The target is a PTS EIIB type-2 domain-containing protein.

Target sequence: MAQILLGTVTLRIGLWRRCGTSIRKTDRRSDMTERVTKTASDVKLIVFACEAGMGSSLMGANQLKKMVKKAKLGIAVVHRPVGQLADDADVIVVHQGLAKQAREKVPTAAIVPFVLFMNDPSVKQLVATLKAGEPVVSKI

Starting binder sequence: SQEEREFEAFLPAARAAMAELYERAKRKGKEREARRIYRKFRRLARRRNEDDRDEMMDLFDDMFDLID

In silico complex, binder last:
Amino acid sequence: MAQILLGTVTLRIGLWRRCGTSIRKTDRRSDMTERVTKTASDVKLIVFACEAGMGSSLMGANQLKKMVKKAKLGIAVVHRPVGQLADDADVIVVHQGLAKQAREKVPTAAIVPFVLFMNDPSVKQLVATLKAGEPVVSKI
Amino acid sequence: SQEEREFEAFLPAARAAMAELYERAKRKGKEREARRIYRKFRRLARRRNEDDRDEMMDLFDDMFDLID
Repeated sequence: MAQILLGTVTLRIGLWRRCGTSIRKTDRRSDMTERVTKTASDVKLIVFACEAGMGSSLMGANQLKKMVKKAKLGIAVVHRPVGQLADDADVIVVHQGLAKQAREKVPTAAIVPFVLFMNDPSVKQLVATLKAGEPVVSKI
Repeated sequence: SQEEREFEAFLPAARAAMAELYERAKRKGKEREARRIYRKFRRLARRRNEDDRDEMMDLFDDMFDLID
């Protein structure tokens, strides 16, 4: 019996065009969850970050040091200007007006912005989370 | 040193914050208790001793307990 000839042999040259969506500049962060997450036992260094010469932020830093000491967490707490942030920080506690700079400078850290220099609810929550042994999720 | 500079910046900020909290405690009817805390803070602050920092922060905790 006769062979069935192929109906259509349409060779489509591979479309060089990918889909119409643009490539986003945030690809490195999008390979993970949107937010940096730190296992509580991996948090060794908390940095309280400020603008240079901002004396009121030292009150917040000292309060945080005291809260961590009272909770017996064994976590180092240091105060640094934002310009001196480095990737040794596991968690960065920073005024909300500087939080974007801190995220950009240390994309591997969990960022905890605050609005009150003392008794800030987010800072209290950070310490409670660490006491409970729960993961610290970056707020930005 | 950096520690000295940080304490020098801390101290005037702490004085201002404690004065504000004292006024808040007065408005909440806690002036007698707040005055004892405030006087102790002022005595420590006049010493300008970095070793008193933790005790000054304890007085902030005491003052917040009156207000909350």

All structures here were modeled, so every effect on binding is a prediction rather than a measurement.

## Variant 1: R53K/M57F

In binder helix 3, Arg53 lay against the target's Asn62, and Met57 against its Asn62, Gln63 and Lys66. The R53K/M57F variant was predicted to perform worse than the starting design. No reliable pose emerged. A rigid ring may have fitted poorly where methionine could flex.

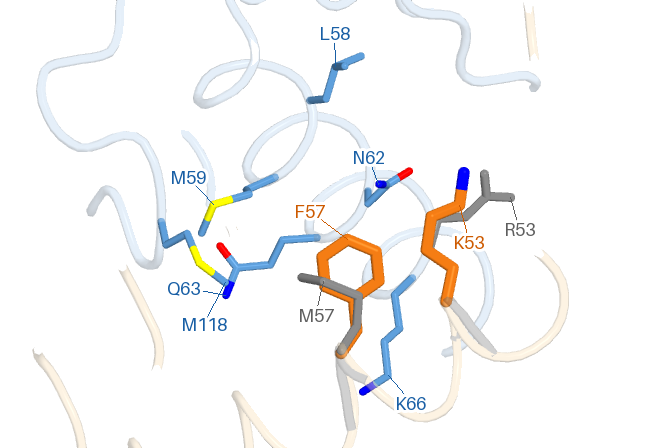
R53K/M57F overlaid on the earlier pose near target Asn62, Gln63 and Lys66, with old side chains gray, new ones orange and target residues blue. Throughout, dashed lines are the polar contacts of just the one model drawn; a bond that most other predictions lack is treated as absent in the text.

## Variant 2: D54I/D61K

Binder Asp54 formed a salt bridge with target Lys69, and binder Asp61 with target Lys66 and Lys70. Due to D54I/D61K, the modeled interaction was severely undermined. The binder's placement became uncertain, plausibly because two acids were lost and a positive charge was brought toward the lysines.

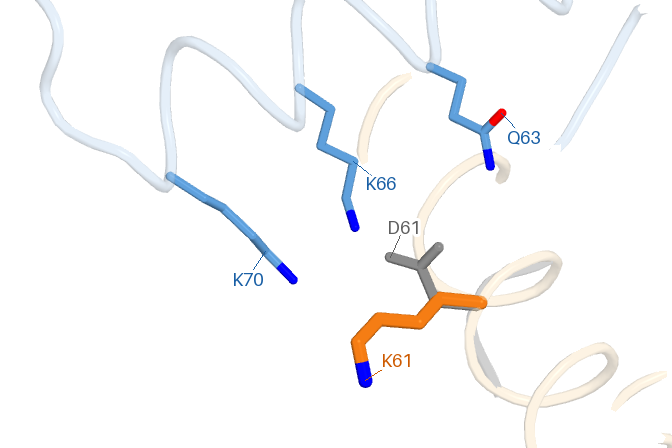
D61K overlaid on the earlier pose, with target Gln63, Lys66 and Lys70.

## Variant 3: R53A/F64L

Binder Arg53 touched target Asn62, while Phe64, farther along helix 3, rested on target Met118 and Asn119. By the model's reckoning, R53A/F64L was a weaker binder than the starting design. It had no dependable pose; both smaller side chains may have covered less of the target.

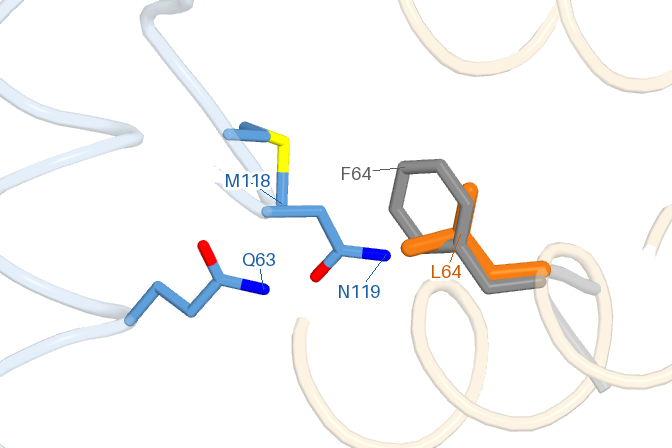
F64L overlaid on the earlier pose, with target Gln63, Met118 and Asn119.

## Variant 4: D54Q/M57Y

Binder Asp54 paired with target Lys69, and binder Met57 lay across target Asn62, Gln63 and Lys66. The D54Q/M57Y variant was expected to perform worse than the starting design. Its pose was unresolved. Either the lost charge or the bulky ring could have been responsible.

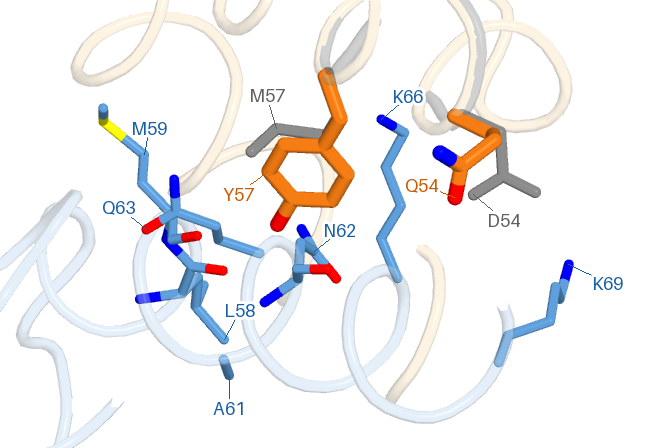
D54Q/M57Y overlaid on the earlier pose, with target Asn62, Gln63, Lys66 and Lys69.

## Variant 5: A9L/A17F

In binder helix 1, Ala9 only grazed target Gly55 and Leu58, and Ala17 touched target Met59. With A9L/A17F, the predicted interaction was greatly reinforced, and this became the working design.

Leu9 nestled against the target's Gly53 and Leu58, and Phe17 spanned its Met59 and Met118. Elsewhere, binder Ala14 gained contact with target Met59 as binder Phe60 lost it, and binder Met57 reached target Met118. The larger hydrophobic side chains probably buried surface that the alanines had left open.

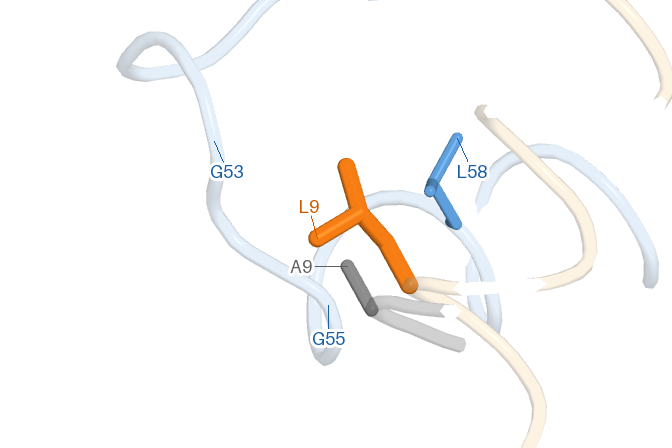
A9L with target Gly53, Gly55 and Leu58.

## Variant 6: K40R/R53I

Lys40, in binder helix 2, had no lasting target contact. Binder Arg53 touched target Asn62 but sat near the positive target Lys65. The model judged K40R/R53I a stronger binder, and it became the working design, retaining A9L/A17F.

Binder Ile53 kept the Asn62 contact, while Arg40 stayed clear of the target. Relief of charge repulsion may have helped, though the edits were not tested separately.

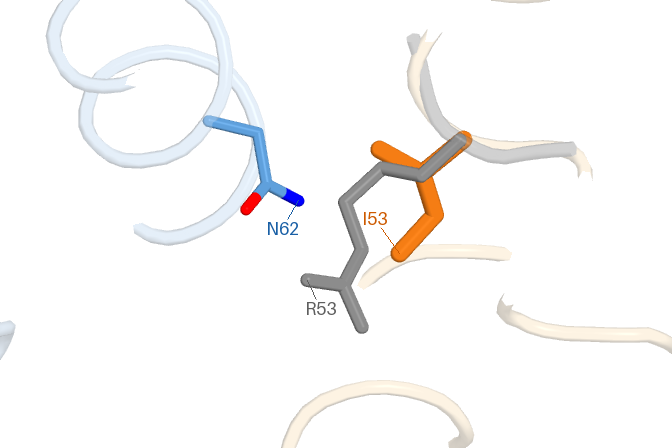
R53I with target Asn62.

## Variant 7: E6S/M57N

Binder Glu6 leaned on target Leu58, and binder Met57 touched target Asn62, Gln63, Lys66 and Met118. The E6S/M57N variant was predicted to perform far worse than the working design. No trustworthy pose was found. Both short, polar replacements may have lacked the reach to preserve packing.

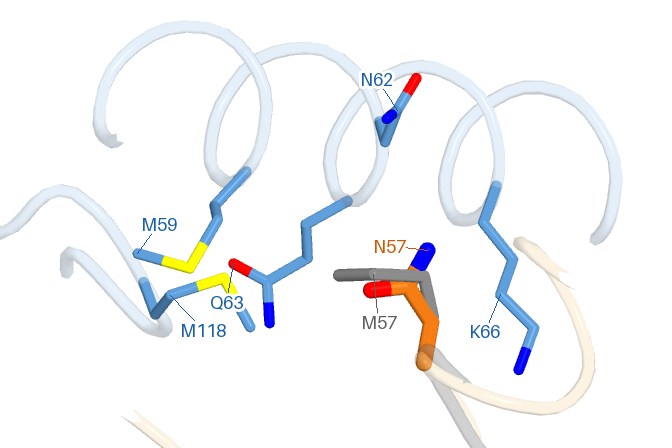
M57N overlaid on the earlier pose, with target Asn62, Gln63, Lys66 and Met118.

## Variant 8: L9A/D54E/D58Y

Binder Leu9 covered target Gly53 and Leu58, while binder Asp54 and Asp58 paired with target Lys69 and Lys66, respectively. These edits badly undermined the computed interaction. The pose was uncertain. Losing the leucine and one acid could explain this, leaving the effect of the conservative D54E unknown.

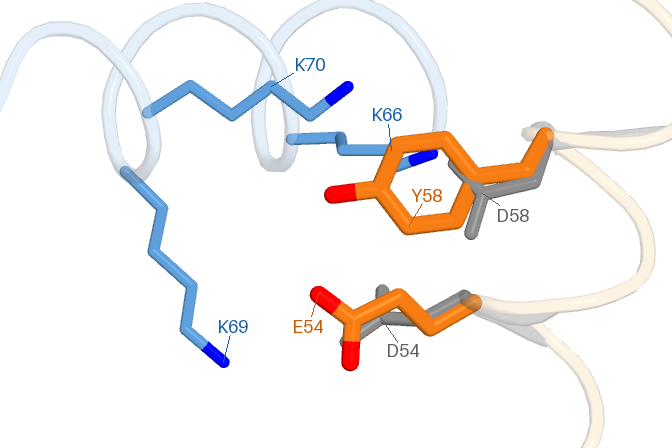
D54E/D58Y overlaid on the earlier pose, with target Lys66, Lys69 and Lys70.

## Variant 9: A14I/F64M

Binder Ala14 sat against target Met59, and binder Phe64 against target Met118 and Asn119. By the model's reckoning, A14I/F64M was a much weaker binder than the working design. It could not be placed reliably. Branched isoleucine may have crowded a space suited to alanine.

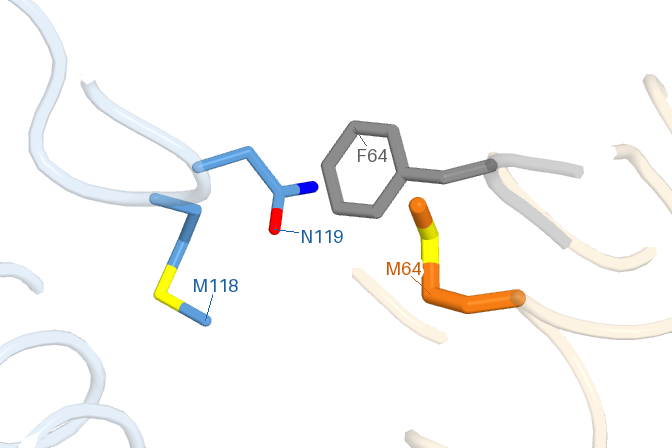
F64M with target Met118 and Asn119.

## Variant 10: R48E/F60I

Arg48, in a binder loop, made no persistent target contact, while binder Phe60 rested on target Met118. The R48E/F60I variant was expected to perform worse than the working design.

Binder Glu48 also stayed off the target, and Ile60 only brushed target Met59 and Met118. Looser packing or an indirect effect of the charge reversal may have contributed.

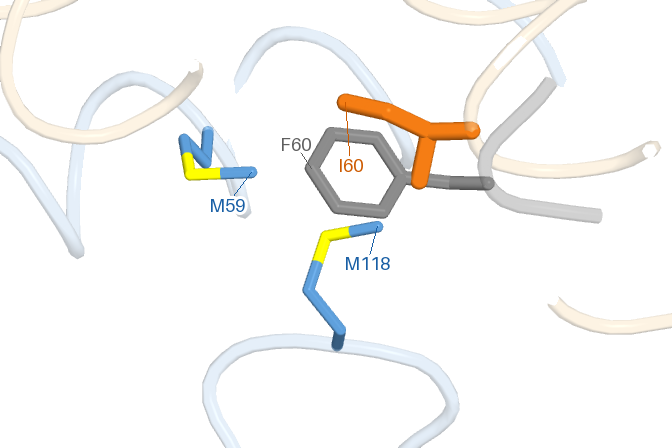
F60I with target Met59 and Met118.

## Variant 11: E6R/F10I/F64G

Binder Glu6 touched target Leu58, Phe10 the target's Leu58 and Met59, and Phe64 its Met118 and Asn119. Due to E6R/F10I/F64G, the predicted interaction was severely undermined.

Binder Arg6 and Ile10 kept those contacts, but Arg6 approached target Lys65, Gly64 lost hold of the target, and neighboring contacts rearranged. Repulsion, lost packing and glycine's poor helix propensity were all plausible costs.

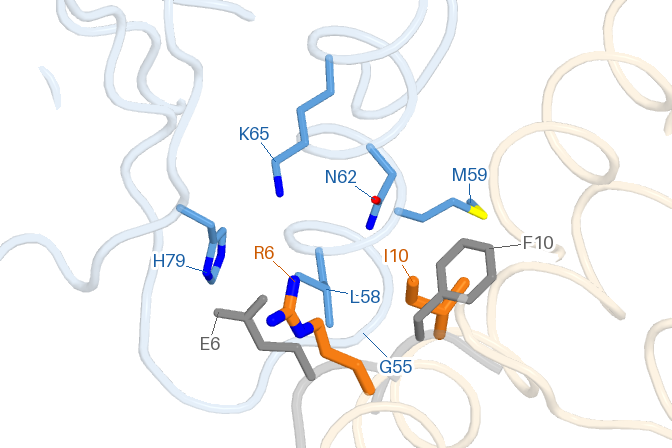
E6R/F10I with target Leu58, Met59 and Lys65.

## Variant 12: D54H/F64Q

Binder Asp54 bridged to target Lys69, and binder Phe64 covered target Met118 and Asn119. The model rated D54H/F64Q a far weaker binder than the working design.

Binder His54 had no stable partner, and Gln64 hydrogen-bonded to target Asn119 but left Met118. The new bond apparently could not offset the lost salt bridge and nonpolar packing.

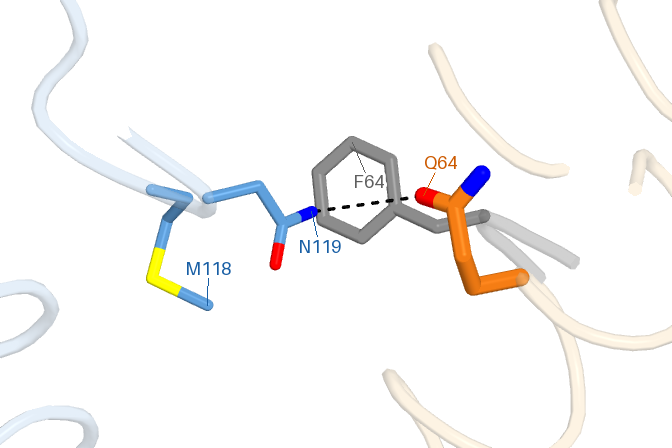
F64Q with target Met118 and Asn119.

## Variant 13: L9A/F60V

Binder Leu9 lay on target Gly53 and Leu58, and binder Phe60 on target Met118. The L9A/F60V variant was predicted to perform much worse than the working design.

Binder Ala9 merely skimmed target Gly55, and Val60 scarcely reached target Met118. Thinner packing from both helices was the likely cause.

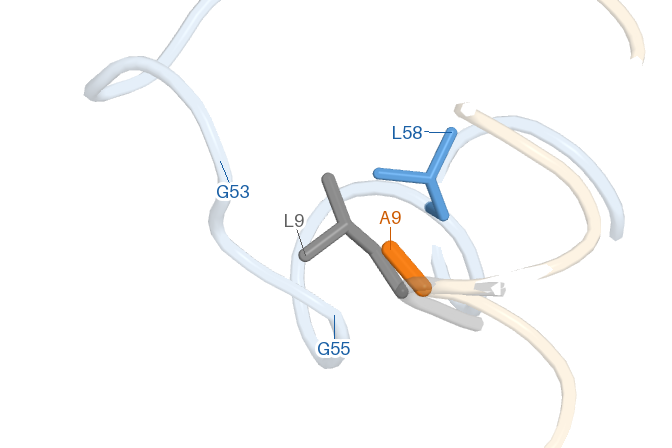
L9A with target Gly53, Gly55 and Leu58.

## Variant 14: L9V/D54N

Binder Leu9 reached target Gly53 and Leu58, and binder Asp54 paired with target Lys69. With L9V/D54N, the modeled interaction was greatly weakened.

Binder Val9 kept target Leu58 but lost Gly53, and neutral Asn54 only grazed target Lys69. Similar side chains seemed poor substitutes for leucine's length and aspartate's charge.

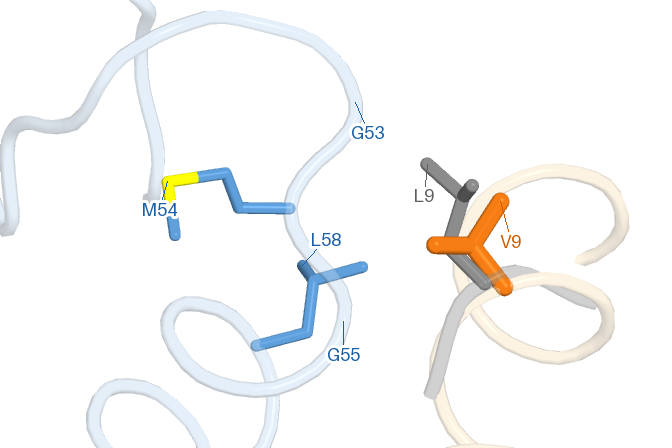
L9V with target Gly53, Gly55 and Leu58.

## Variant 15: A13L/A14V/I53F

Binder Ala13 touched target Gly55 and Met59, Ala14 the same Met59, and Ile53 the target's Asn62. By the model's reckoning, this variant was a far weaker binder than the working design. No clear pose formed. All three edits added bulk, which may have pushed the surfaces apart.

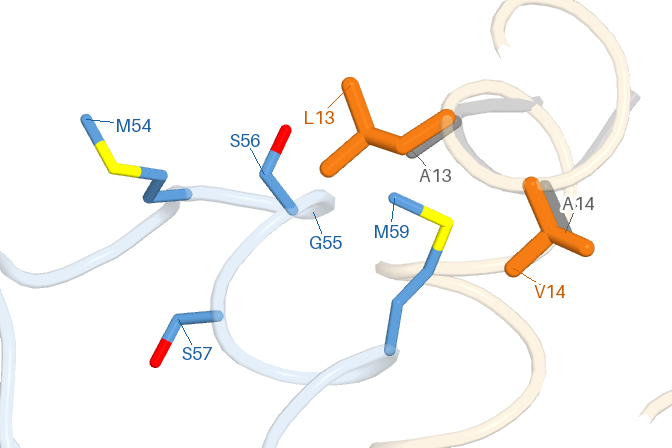
A13L/A14V overlaid on the earlier pose, with target Gly55, Ser56 and Met59.

## Variant 16: L9A/F64Y

Binder Leu9 contacted target Gly53 and Leu58, and binder Phe64 contacted target Met118 and Asn119. The L9A/F64Y variant was expected to perform far worse than the working design.

Binder Ala9 made only glancing contacts, and Tyr64 kept target Asn119 but lost Met118. Reduced hydrophobic burial at both sites probably mattered.

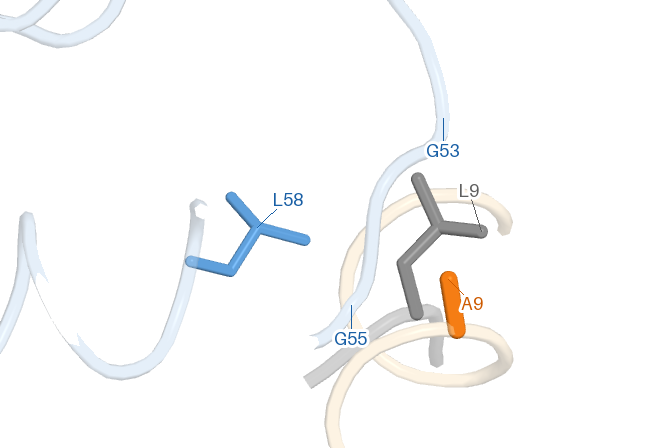
L9A with target Gly53, Gly55 and Leu58.

## Variant 17: F60I/D61E/F64M

Binder Phe60 rested on target Met118, Asp61 by now hardly reached target Lys66 and Lys70, and Phe64 touched target Met118 and Asn119. Due to F60I/D61E/F64M, the predicted interaction was reinforced, and this became the working design.

Binder Glu61 hydrogen-bonded to target Gln63 and formed a salt bridge with target Lys66, against which binder Asp54 and Asp58 now also packed. Binder Met64 preserved its predecessor's contacts, while Ile60 only brushed the target. Glutamate's extra reach was a plausible source of the gain, since F60I and F64M had each appeared in losing variants, but no variant isolated it.

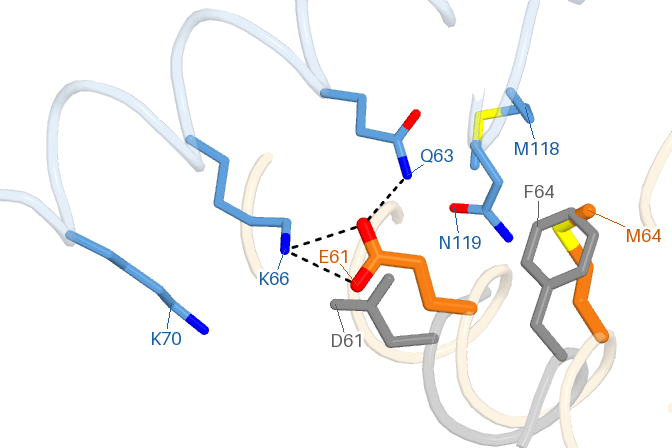
D61E/F64M with target Gln63, Lys66, Lys70, Met118 and Asn119.

## What the predictions favored

The best design carried A9L/A17F/K40R/R53I/F60I/D61E/F64M and was predicted to bind far better than the start, with a confidently modeled interface.

Final binder sequence: SQEEREFELFLPAARAFMAELYERAKRKGKEREARRIYRRFRRLARRRNEDDIDEMMDLIEDMMDLID

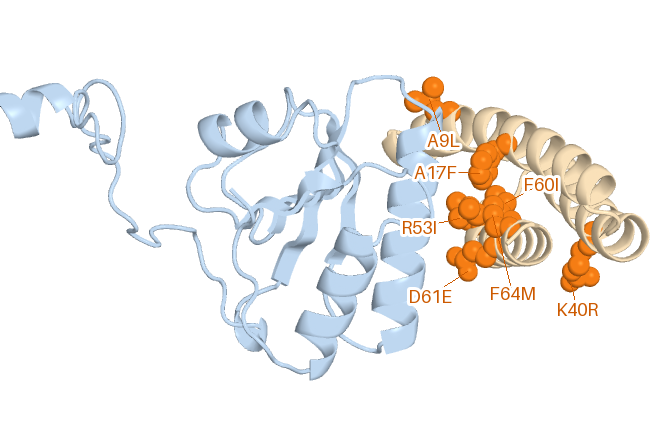
The final complex, with the target pale blue, the binder pale orange and side chains that differ from the start as orange spheres.

On binder helix 1, the predictions favored large hydrophobic Leu9, Phe10 and Phe17 over the target's Gly53, Leu58, Met59 and Met118, with small alanines at 13 and 14. On binder helix 3, they favored uncharged Ile53 against target Asn62, flexible Met57 at the center, and phenylalanine or methionine at 64 against target Met118 and Asn119. Binder Asp54, Asp58 and Glu61 supplied the negative charge suited to target Lys66, Lys69 and Lys70.

Because edits always came in groups, these preferences remained inferences. The predictions argued against shortening binder Leu9, enlarging Ala13 or Ala14, replacing Met57 with a ring or a short polar residue, removing the helix 3 acids, and placing positive charge near the target's lysines.